# Designing a minibinder for a Bacillales zinc ribbon protein

A surface that mixes nonpolar patches with charged and hydroxyl-bearing side chains poses a double problem. A binder must cover the greasy parts closely, yet leave no polar group buried without a partner. The surface here spans helices, loops and strands of a zinc ribbon domain-containing protein from Bacillales, and the binder is a helical protein of 90 residues.

Target sequence: MEKICNVCGENIAKGVFASRIAPVSLAYCESCLSKGAEAYYVVVTTAAISKSENPDFQMEKGLAEILTATLEVTGCTIEQFHEDVEVELQKYLETKK

Starting binder: SIKSFKEFVKENKEFYLIINSDEEELEFFAEVKDKRYKDSKNPEKEMRLYLLRILYFAYLEIANDPSSAPEGVTAESVLKVYNKFLKELQ

Predicted structure:
Amino acid sequence: MEKICNVCGENIAKGVFASRIAPVSLAYCESCLSKGAEAYYVVVTTAAISKSENPDFQMEKGLAEILTATLEVTGCTIEQFHEDVEVELQKYLETKK
Amino acid sequence: SIKSFKEFVKENKEFYLIINSDEEELEFFAEVKDKRYKDSKNPEKEMRLYLLRILYFAYLEIANDPSSAPEGVTAESVLKVYNKFLKELQ
Repeated sequence: MEKICNVCGENIAKGVFASRIAPVSLAYCESCLSKGAEAYYVVVTTAAISKSENPDFQMEKGLAEILTATLEVTGCTIEQFHEDVEVELQKYLETKK
Repeated sequence: SIKSFKEFVKENKEFYLIINSDEEELEFFAEVKDKRYKDSKNPEKEMRLYLLRILYFAYLEIANDPSSAPEGVTAESVLKVYNKFLKELQ
């Protein structure tokens, strides 16, 4: 099964592995595994759900390190990340009727 | 007593059919739950919140690629199960 890495979108994945931060399995290449990067949408969604569970949510050291690696790999900015988290938070709250 | 994550999944067929997980994946999800909520003062509530998280990620995957869904499962049906369990939590 030849899959493209779900994190970088460029390299052939080493395999399918469970995410460290969310209950999903994704394709990761060797480089993204070694950097500890996650798929961008996974980091955004995890942060959004965590904020919905606890409004005082602060990124733990581990999640902040994963975010840093993810932004480096994807080229997204921290400003874009915060905007995307707010958008996803509103979408998530709307699914909770 | 609080039921284990694996027993809860097996007793809730709606949820089990959506995640379509084998035993190894269920063990991993239980391990992630334990690490994320190890300091919880209300483990029953945290278990249910974790299950909601699983359902939401399943919803996102199926909404993005409907062919990834188990037979008989749609993004809409996952949201119905999600909202059912959310209502029970409240």

All structures and outcomes here are computed predictions, untested by experiment. Each step makes one or more replacements in the baseline, the best design up to that point. Residues belong to the binder unless assigned to the target.

## Across helices 3, 4 and 5

Step 1 is Arg36→Val, at a helix 3 position with no consistent target contact. Here the replacement keeps predicted binding about steady. Valine makes no lasting contact either, so the interface probably notices little difference. The baseline keeps arginine.

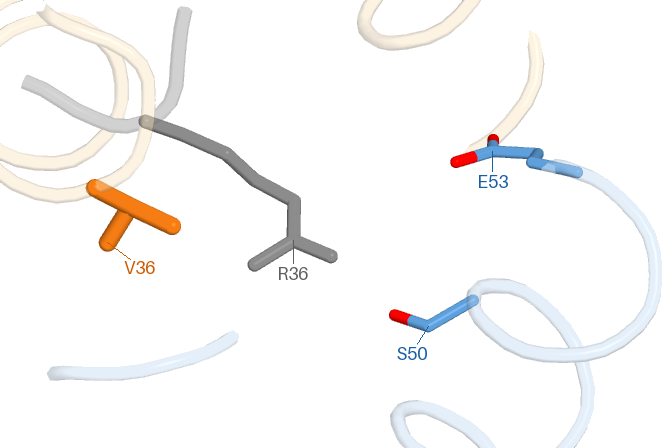
Arg36→Val near target Ser50 and Glu53, with the old side chain gray, the new one orange and target residues blue. These views use one predicted model apiece and draw its polar contacts as dashes; the text follows the consensus of the predictions, so the two can differ.

Step 2 is Tyr82→Leu, in helix 5. The tyrosine hydrogen-bonds to target Tyr92 and lies against that residue and target Lys96. Following the replacement, the modelled complex is far less stable. The binder has no reliable placement, so new contacts cannot be read. Leucine lacks both the ring and the hydroxyl, and either loss could be responsible. Tyr82 stays.

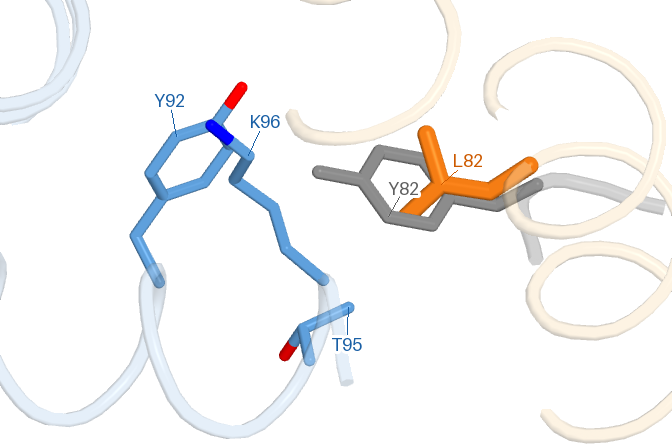
Tyr82→Leu beside target Tyr92, Thr95 and Lys96.

Step 3 is Tyr50→Leu + Arg53→Val + Phe57→His, all in helix 4. All three original residues touch target Pro23. Arg53 also meets target Ile49 and forms a salt bridge with target Glu53, while Phe57 contacts target Ala22, Val24, Tyr41, Val42 and Thr45. Carrying these replacements, the predicted complex appears far less stable than the baseline. Its geometry is uncertain, and the set is discarded. Losing a charge pair and putting a polar ring in largely nonpolar surroundings are both plausible causes.

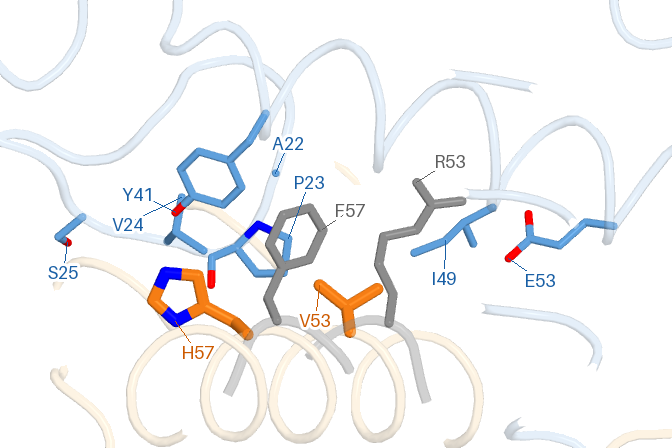
Phe57→His and Arg53→Val, laid onto the earlier pose, near target Pro23, Tyr41, Ile49 and Glu53.

Step 4 is Leu60→Phe, where the helix 4 leucine rests against target Thr45. Here the replacement sharply lowers predicted binding. No dependable arrangement emerges, perhaps because the larger, rigid ring does not fit the space that leucine occupies. Leu60 is retained.

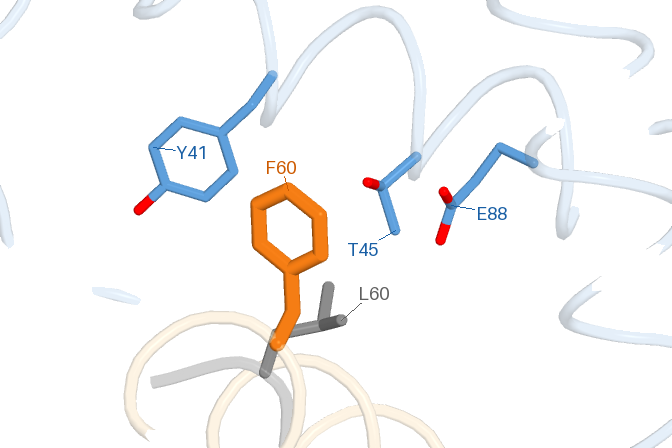
Leu60→Phe near target Tyr41, Thr45 and Glu88.

Step 5 is Ala58→Lys + Asn83→Asp. Ala58, in helix 4, has no regular target contact, and Asn83, in helix 5, hydrogen-bonds to the backbone of target Thr95. Following these replacements, the complex is predicted to be more stable, and this design becomes the baseline. Neither new residue holds a contact, and Leu79 loses its contact with target Thr95, so the contacts do not explain the gain. Aspartate might benefit from nearby target lysines, but its effect cannot be separated from that of Lys58.

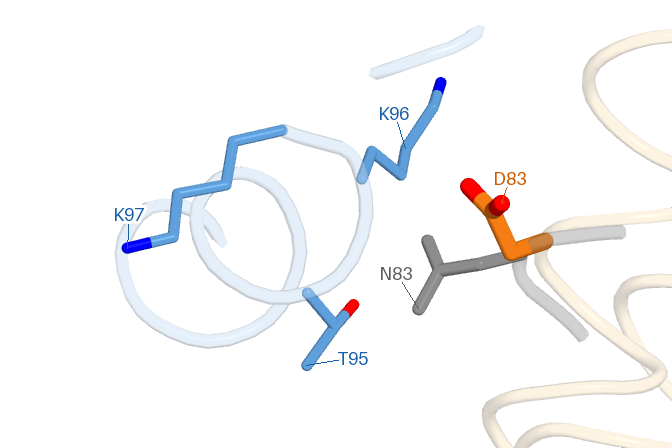
Asn83→Asp near target Thr95, Lys96 and Lys97.

## Helix 4 and its neighbors

Step 6 is Phe5→Tyr + Leu49→Arg + Phe57→Leu. Phe5, in helix 1, does not engage the target. Leu49, in helix 4, touches target Glu53, and Phe57 lies between the target's Pro23 loop and Thr45 helix. Carrying these replacements, the modelled complex appears much less stable than the baseline. Arginine could in principle pair with the glutamate, but the binder's position is too uncertain to tell. The set is dropped, with no single cause established.

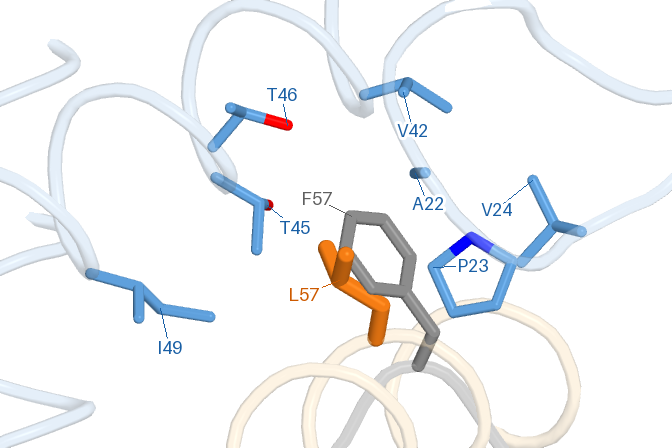
Phe57→Leu near target Pro23, Val24, Val42 and Thr45.

Step 7 is Phe57→Leu alone, replacing the ring that spans target Ala22 to Val24 and target Tyr41, Val42 and Thr45. Here the replacement greatly lowers predicted binding, and Phe57 stays. The binder again has no well-defined placement. Since leucine is also hydrophobic, the pocket seems to need the size or flat shape of the ring as well. This replacement could by itself account for step 6.

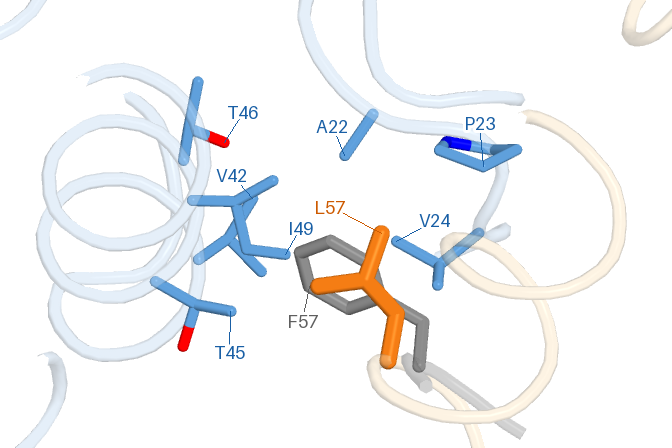
Phe57→Leu among target Ala22, Pro23, Val24, Val42 and Thr45.

Step 8 is Arg36→Lys + Tyr50→Glu + Phe57→Leu. In this baseline Arg36 grazes target Ile21 and Ser50, Tyr50 lies against target Pro23, and Phe57 fills its pocket. Following these replacements, the computed complex is far less stable, and the baseline stands. No trustworthy contacts remain to inspect. A carboxylate is a poor partner for proline, but Leu57 is already sufficient for such a loss, so the other replacements cannot be judged.

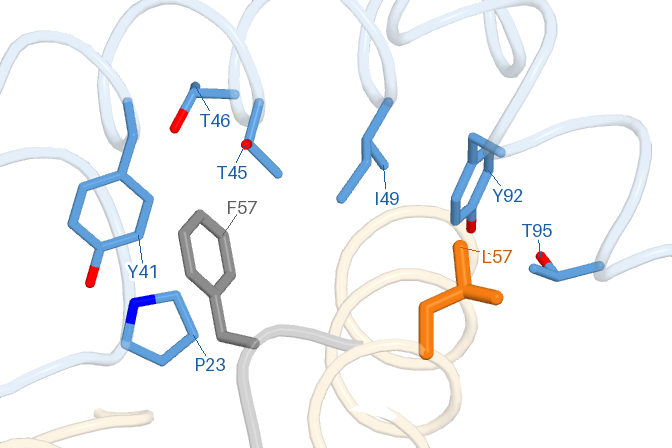
Phe57→Leu, laid onto the earlier pose, near target Pro23, Tyr41, Thr45 and Ile49.

Step 9 is Tyr37→Trp + Arg53→Gly + Phe57→Asn. Tyr37, in helix 3, brushes target Glu53. Arg53 pairs with that glutamate, hydrogen-bonds to target Ser50 and touches target Pro23 and Ile49, next to the pocket holding Phe57. Carrying these replacements, the predicted complex appears far less stable than the baseline. Its arrangement is unresolved, and the set is rejected. Glycine removes the arginine's interactions and tends to weaken helices, while asparagine is small and polar for this pocket. Any of the three replacements may contribute.

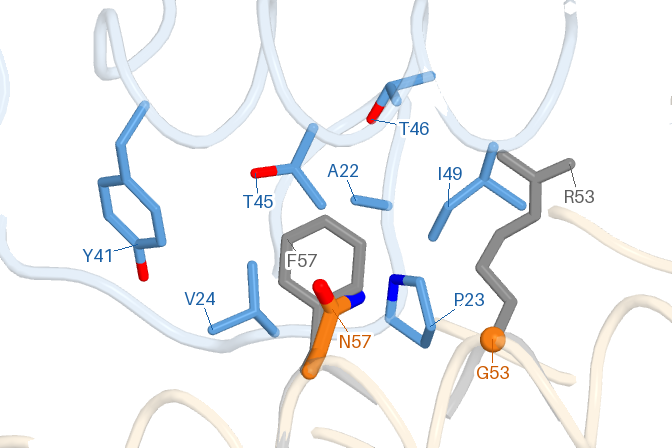
Phe57→Asn and Arg53→Gly, laid onto the earlier pose, near target Pro23, Tyr41, Thr45 and Ile49.

## The rim and center of the interface

Step 10 is Glu25→Asp + Phe28→Ala + Asp83→Gln. In helix 3, Glu25 hydrogen-bonds to target Ser25 and Phe28 rests on target Ala18, while Asp83 has no steady partner. Here the replacements raise predicted binding and form the new baseline. Asp25 keeps the serine bond, Ala28 only skims target Ala18, and Gln83 hydrogen-bonds to the backbone of target Thr95. Phe57 also gains contact with target Ile49. Glutamine's longer reach and hydrogen-donating amide may help, although the gain belongs to the set as a whole.

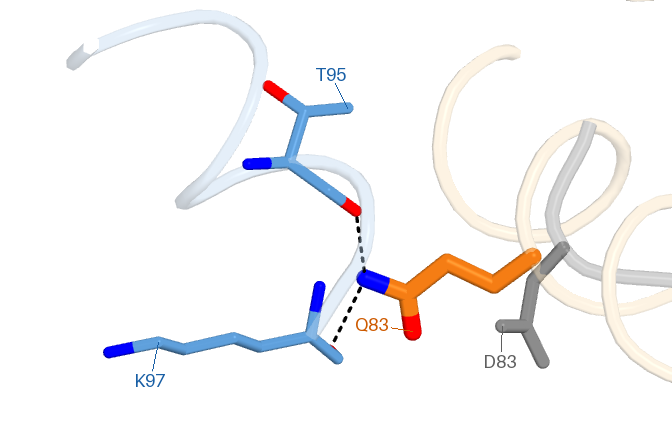
Asp83→Gln beside target Thr95 and Lys97.

Step 11 is Leu49→Tyr + Phe57→Leu + Leu60→Phe. Leu49 touches target Glu53, and Phe57 and Leu60 both meet target Thr45, so the ring in effect moves one helical turn. Following these replacements, the modelled complex is much less stable, and none is kept. The binder finds no reliable orientation. Leu57 and Phe60 are each unfavorable alone, and evidently they do not compensate for one another in this set. The effect of Tyr49 remains unknown.

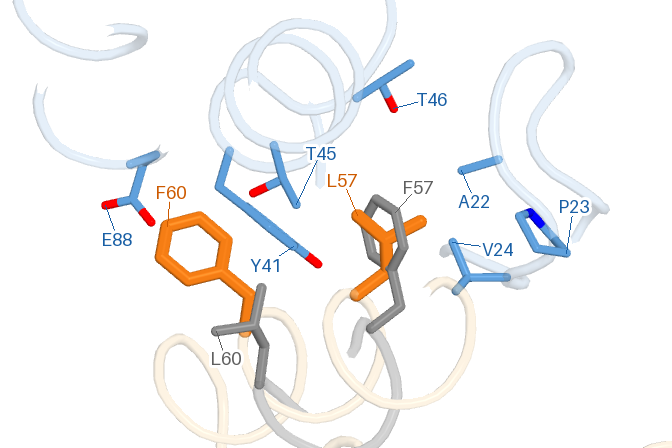
Phe57→Leu and Leu60→Phe near target Pro23, Tyr41, Thr45 and Glu88.

Step 12 is Tyr50→Phe + Ile54→Met + Leu86→Tyr. Tyr50 and Ile54, in helix 4, contact target Pro23, and Leu86, in helix 5, contacts target Lys96. Carrying these replacements, the predicted complex appears more stable than the baseline and takes its place. Each new residue keeps the same partner, and Phe29 gains contact with target Ala18. Phenylalanine sheds a hydroxyl and methionine is flexible, which might improve the nonpolar fit around the proline, though neither is tested alone.

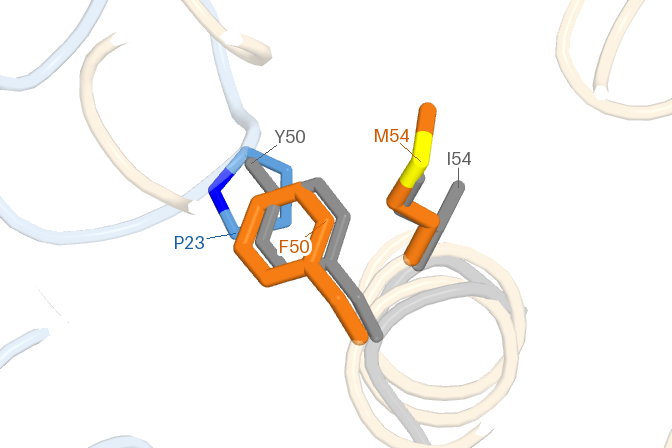
Tyr50→Phe and Ile54→Met beside target Pro23.

Step 13 is Phe57→Arg, at the ring enclosed by target Ala22 to Val24, Tyr41, Val42 and Thr45. Here the replacement steeply lowers predicted binding, so phenylalanine remains. No credible binding geometry results. Arginine is large, but it would probably have to bury its charge with no acidic partner in the pocket. Together with step 7, this suggests that neither bulk nor hydrophobicity alone suffices.

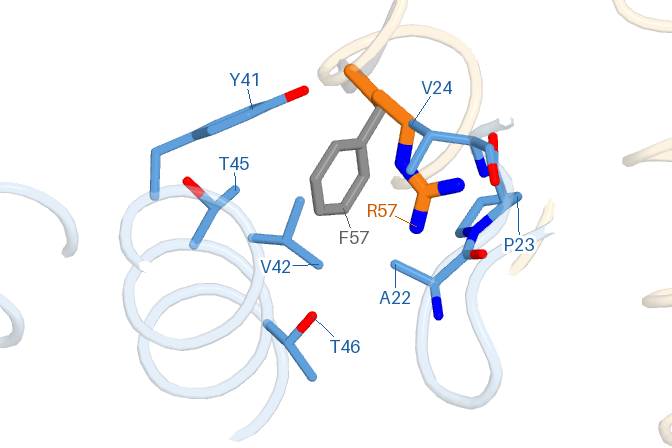
Phe57→Arg, laid onto the earlier pose, near target Pro23, Val24, Tyr41, Val42 and Thr45.

## The flanks of the central pocket

Step 14 is Phe29→Tyr + Tyr56→Leu. Phe29, in helix 3, covers target Ala18, Pro23 and Val24. Tyr56, in helix 4, lies against target Thr45, Ile49, Tyr92 and Thr95 and hydrogen-bonds to target Glu88. Following these replacements, the computed complex is far less stable, and both are discarded. With the placement uncertain, two explanations stay open: a hydroxyl added to a nonpolar patch, and a ring and hydrogen bond lost from between the target's helices.

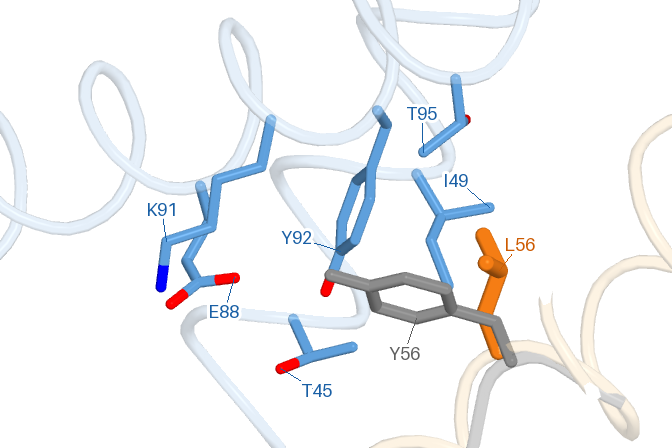
Tyr56→Leu near target Thr45, Ile49, Glu88, Tyr92 and Thr95.

Step 15 is Tyr86→Leu, which restores the original residue where tyrosine now leans on target Lys96. Carrying this replacement, the modelled complex appears more stable than the baseline, and the variant is adopted. Leucine keeps the same contact and may simply fit the lysine's hydrocarbon stem better. This suggests that the gain in step 12 comes from Phe50, Met54 or both, and that an improved set can include an unhelpful member.

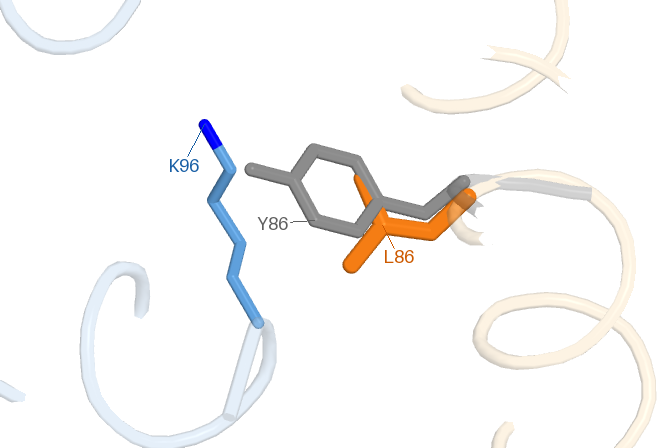
Tyr86→Leu beside target Lys96.

Step 16 is Lys3→Leu + Glu24→Lys + Asp25→Glu. Lys3, in a loop, and Glu24, in helix 3, have no persistent target contacts, while Asp25 hydrogen-bonds to target Ser25. Here the replacements leave predicted binding about level, and the baseline is unchanged. Leu3 and Lys24 also make no steady contact, and Glu25 keeps the hydrogen bond, so either acid seems able to reach the serine.

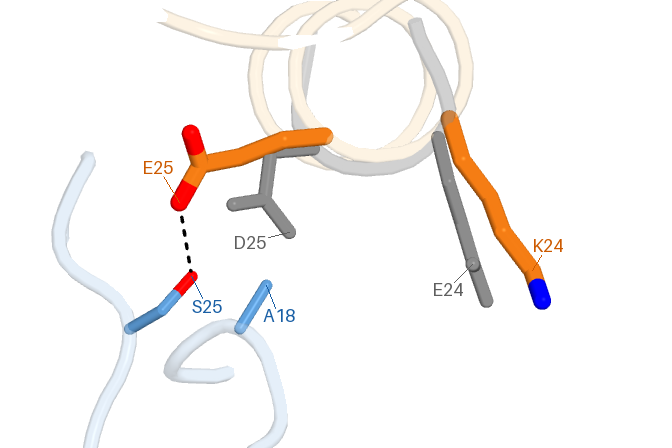
Asp25→Glu and Glu24→Lys near target Ala18 and Ser25.

## The assembled interface

The best design is the one from step 15. Relative to the start it carries Glu25→Asp + Phe28→Ala + Tyr50→Phe + Ile54→Met + Ala58→Lys + Asn83→Gln. It is predicted to bind far better, through a confidently modelled interface.

Final binder: SIKSFKEFVKENKEFYLIINSDEEDLEAFAEVKDKRYKDSKNPEKEMRLFLLRMLYFKYLEIANDPSSAPEGVTAESVLKVYQKFLKELQ

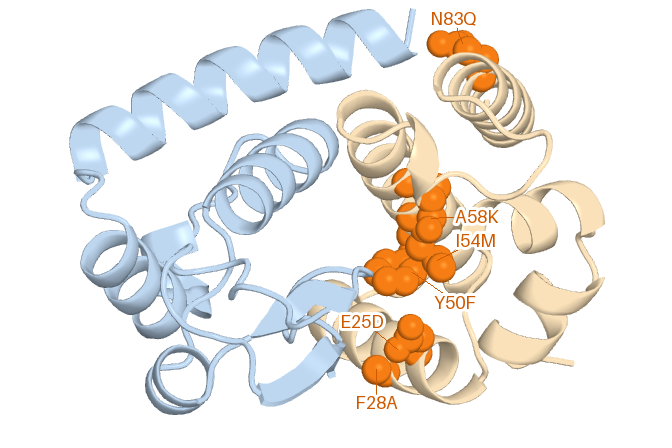
The final complex, with the target pale blue, the binder pale orange and side chains that differ from the start shown as orange spheres.

The predictions favor phenylalanine at 57, between the target's Pro23 loop and Thr45 helix, with leucine at 60 and tyrosine at 82, bonded to target Tyr92. Single replacements support each of these, and also leucine over tyrosine at 86. They argue against leucine or arginine at 57, phenylalanine at 60 and leucine at 82.

Evidence from contacts and combined replacements is less direct. It favors nonpolar Phe29, Phe50 and Met54 around target Pro23, Tyr56 reaching target Glu88, and Arg53 paired with target Glu53. Arg36 and Tyr37 also bond to that glutamate in the final model, although valine is tolerated at 36 in the starting design. At the edges, the predictions accept either acid at 25 and glutamine at 83, facing the backbone of target Thr95 and Lys97. Overall, they favor keeping the central aromatic residues and refining the fit around them.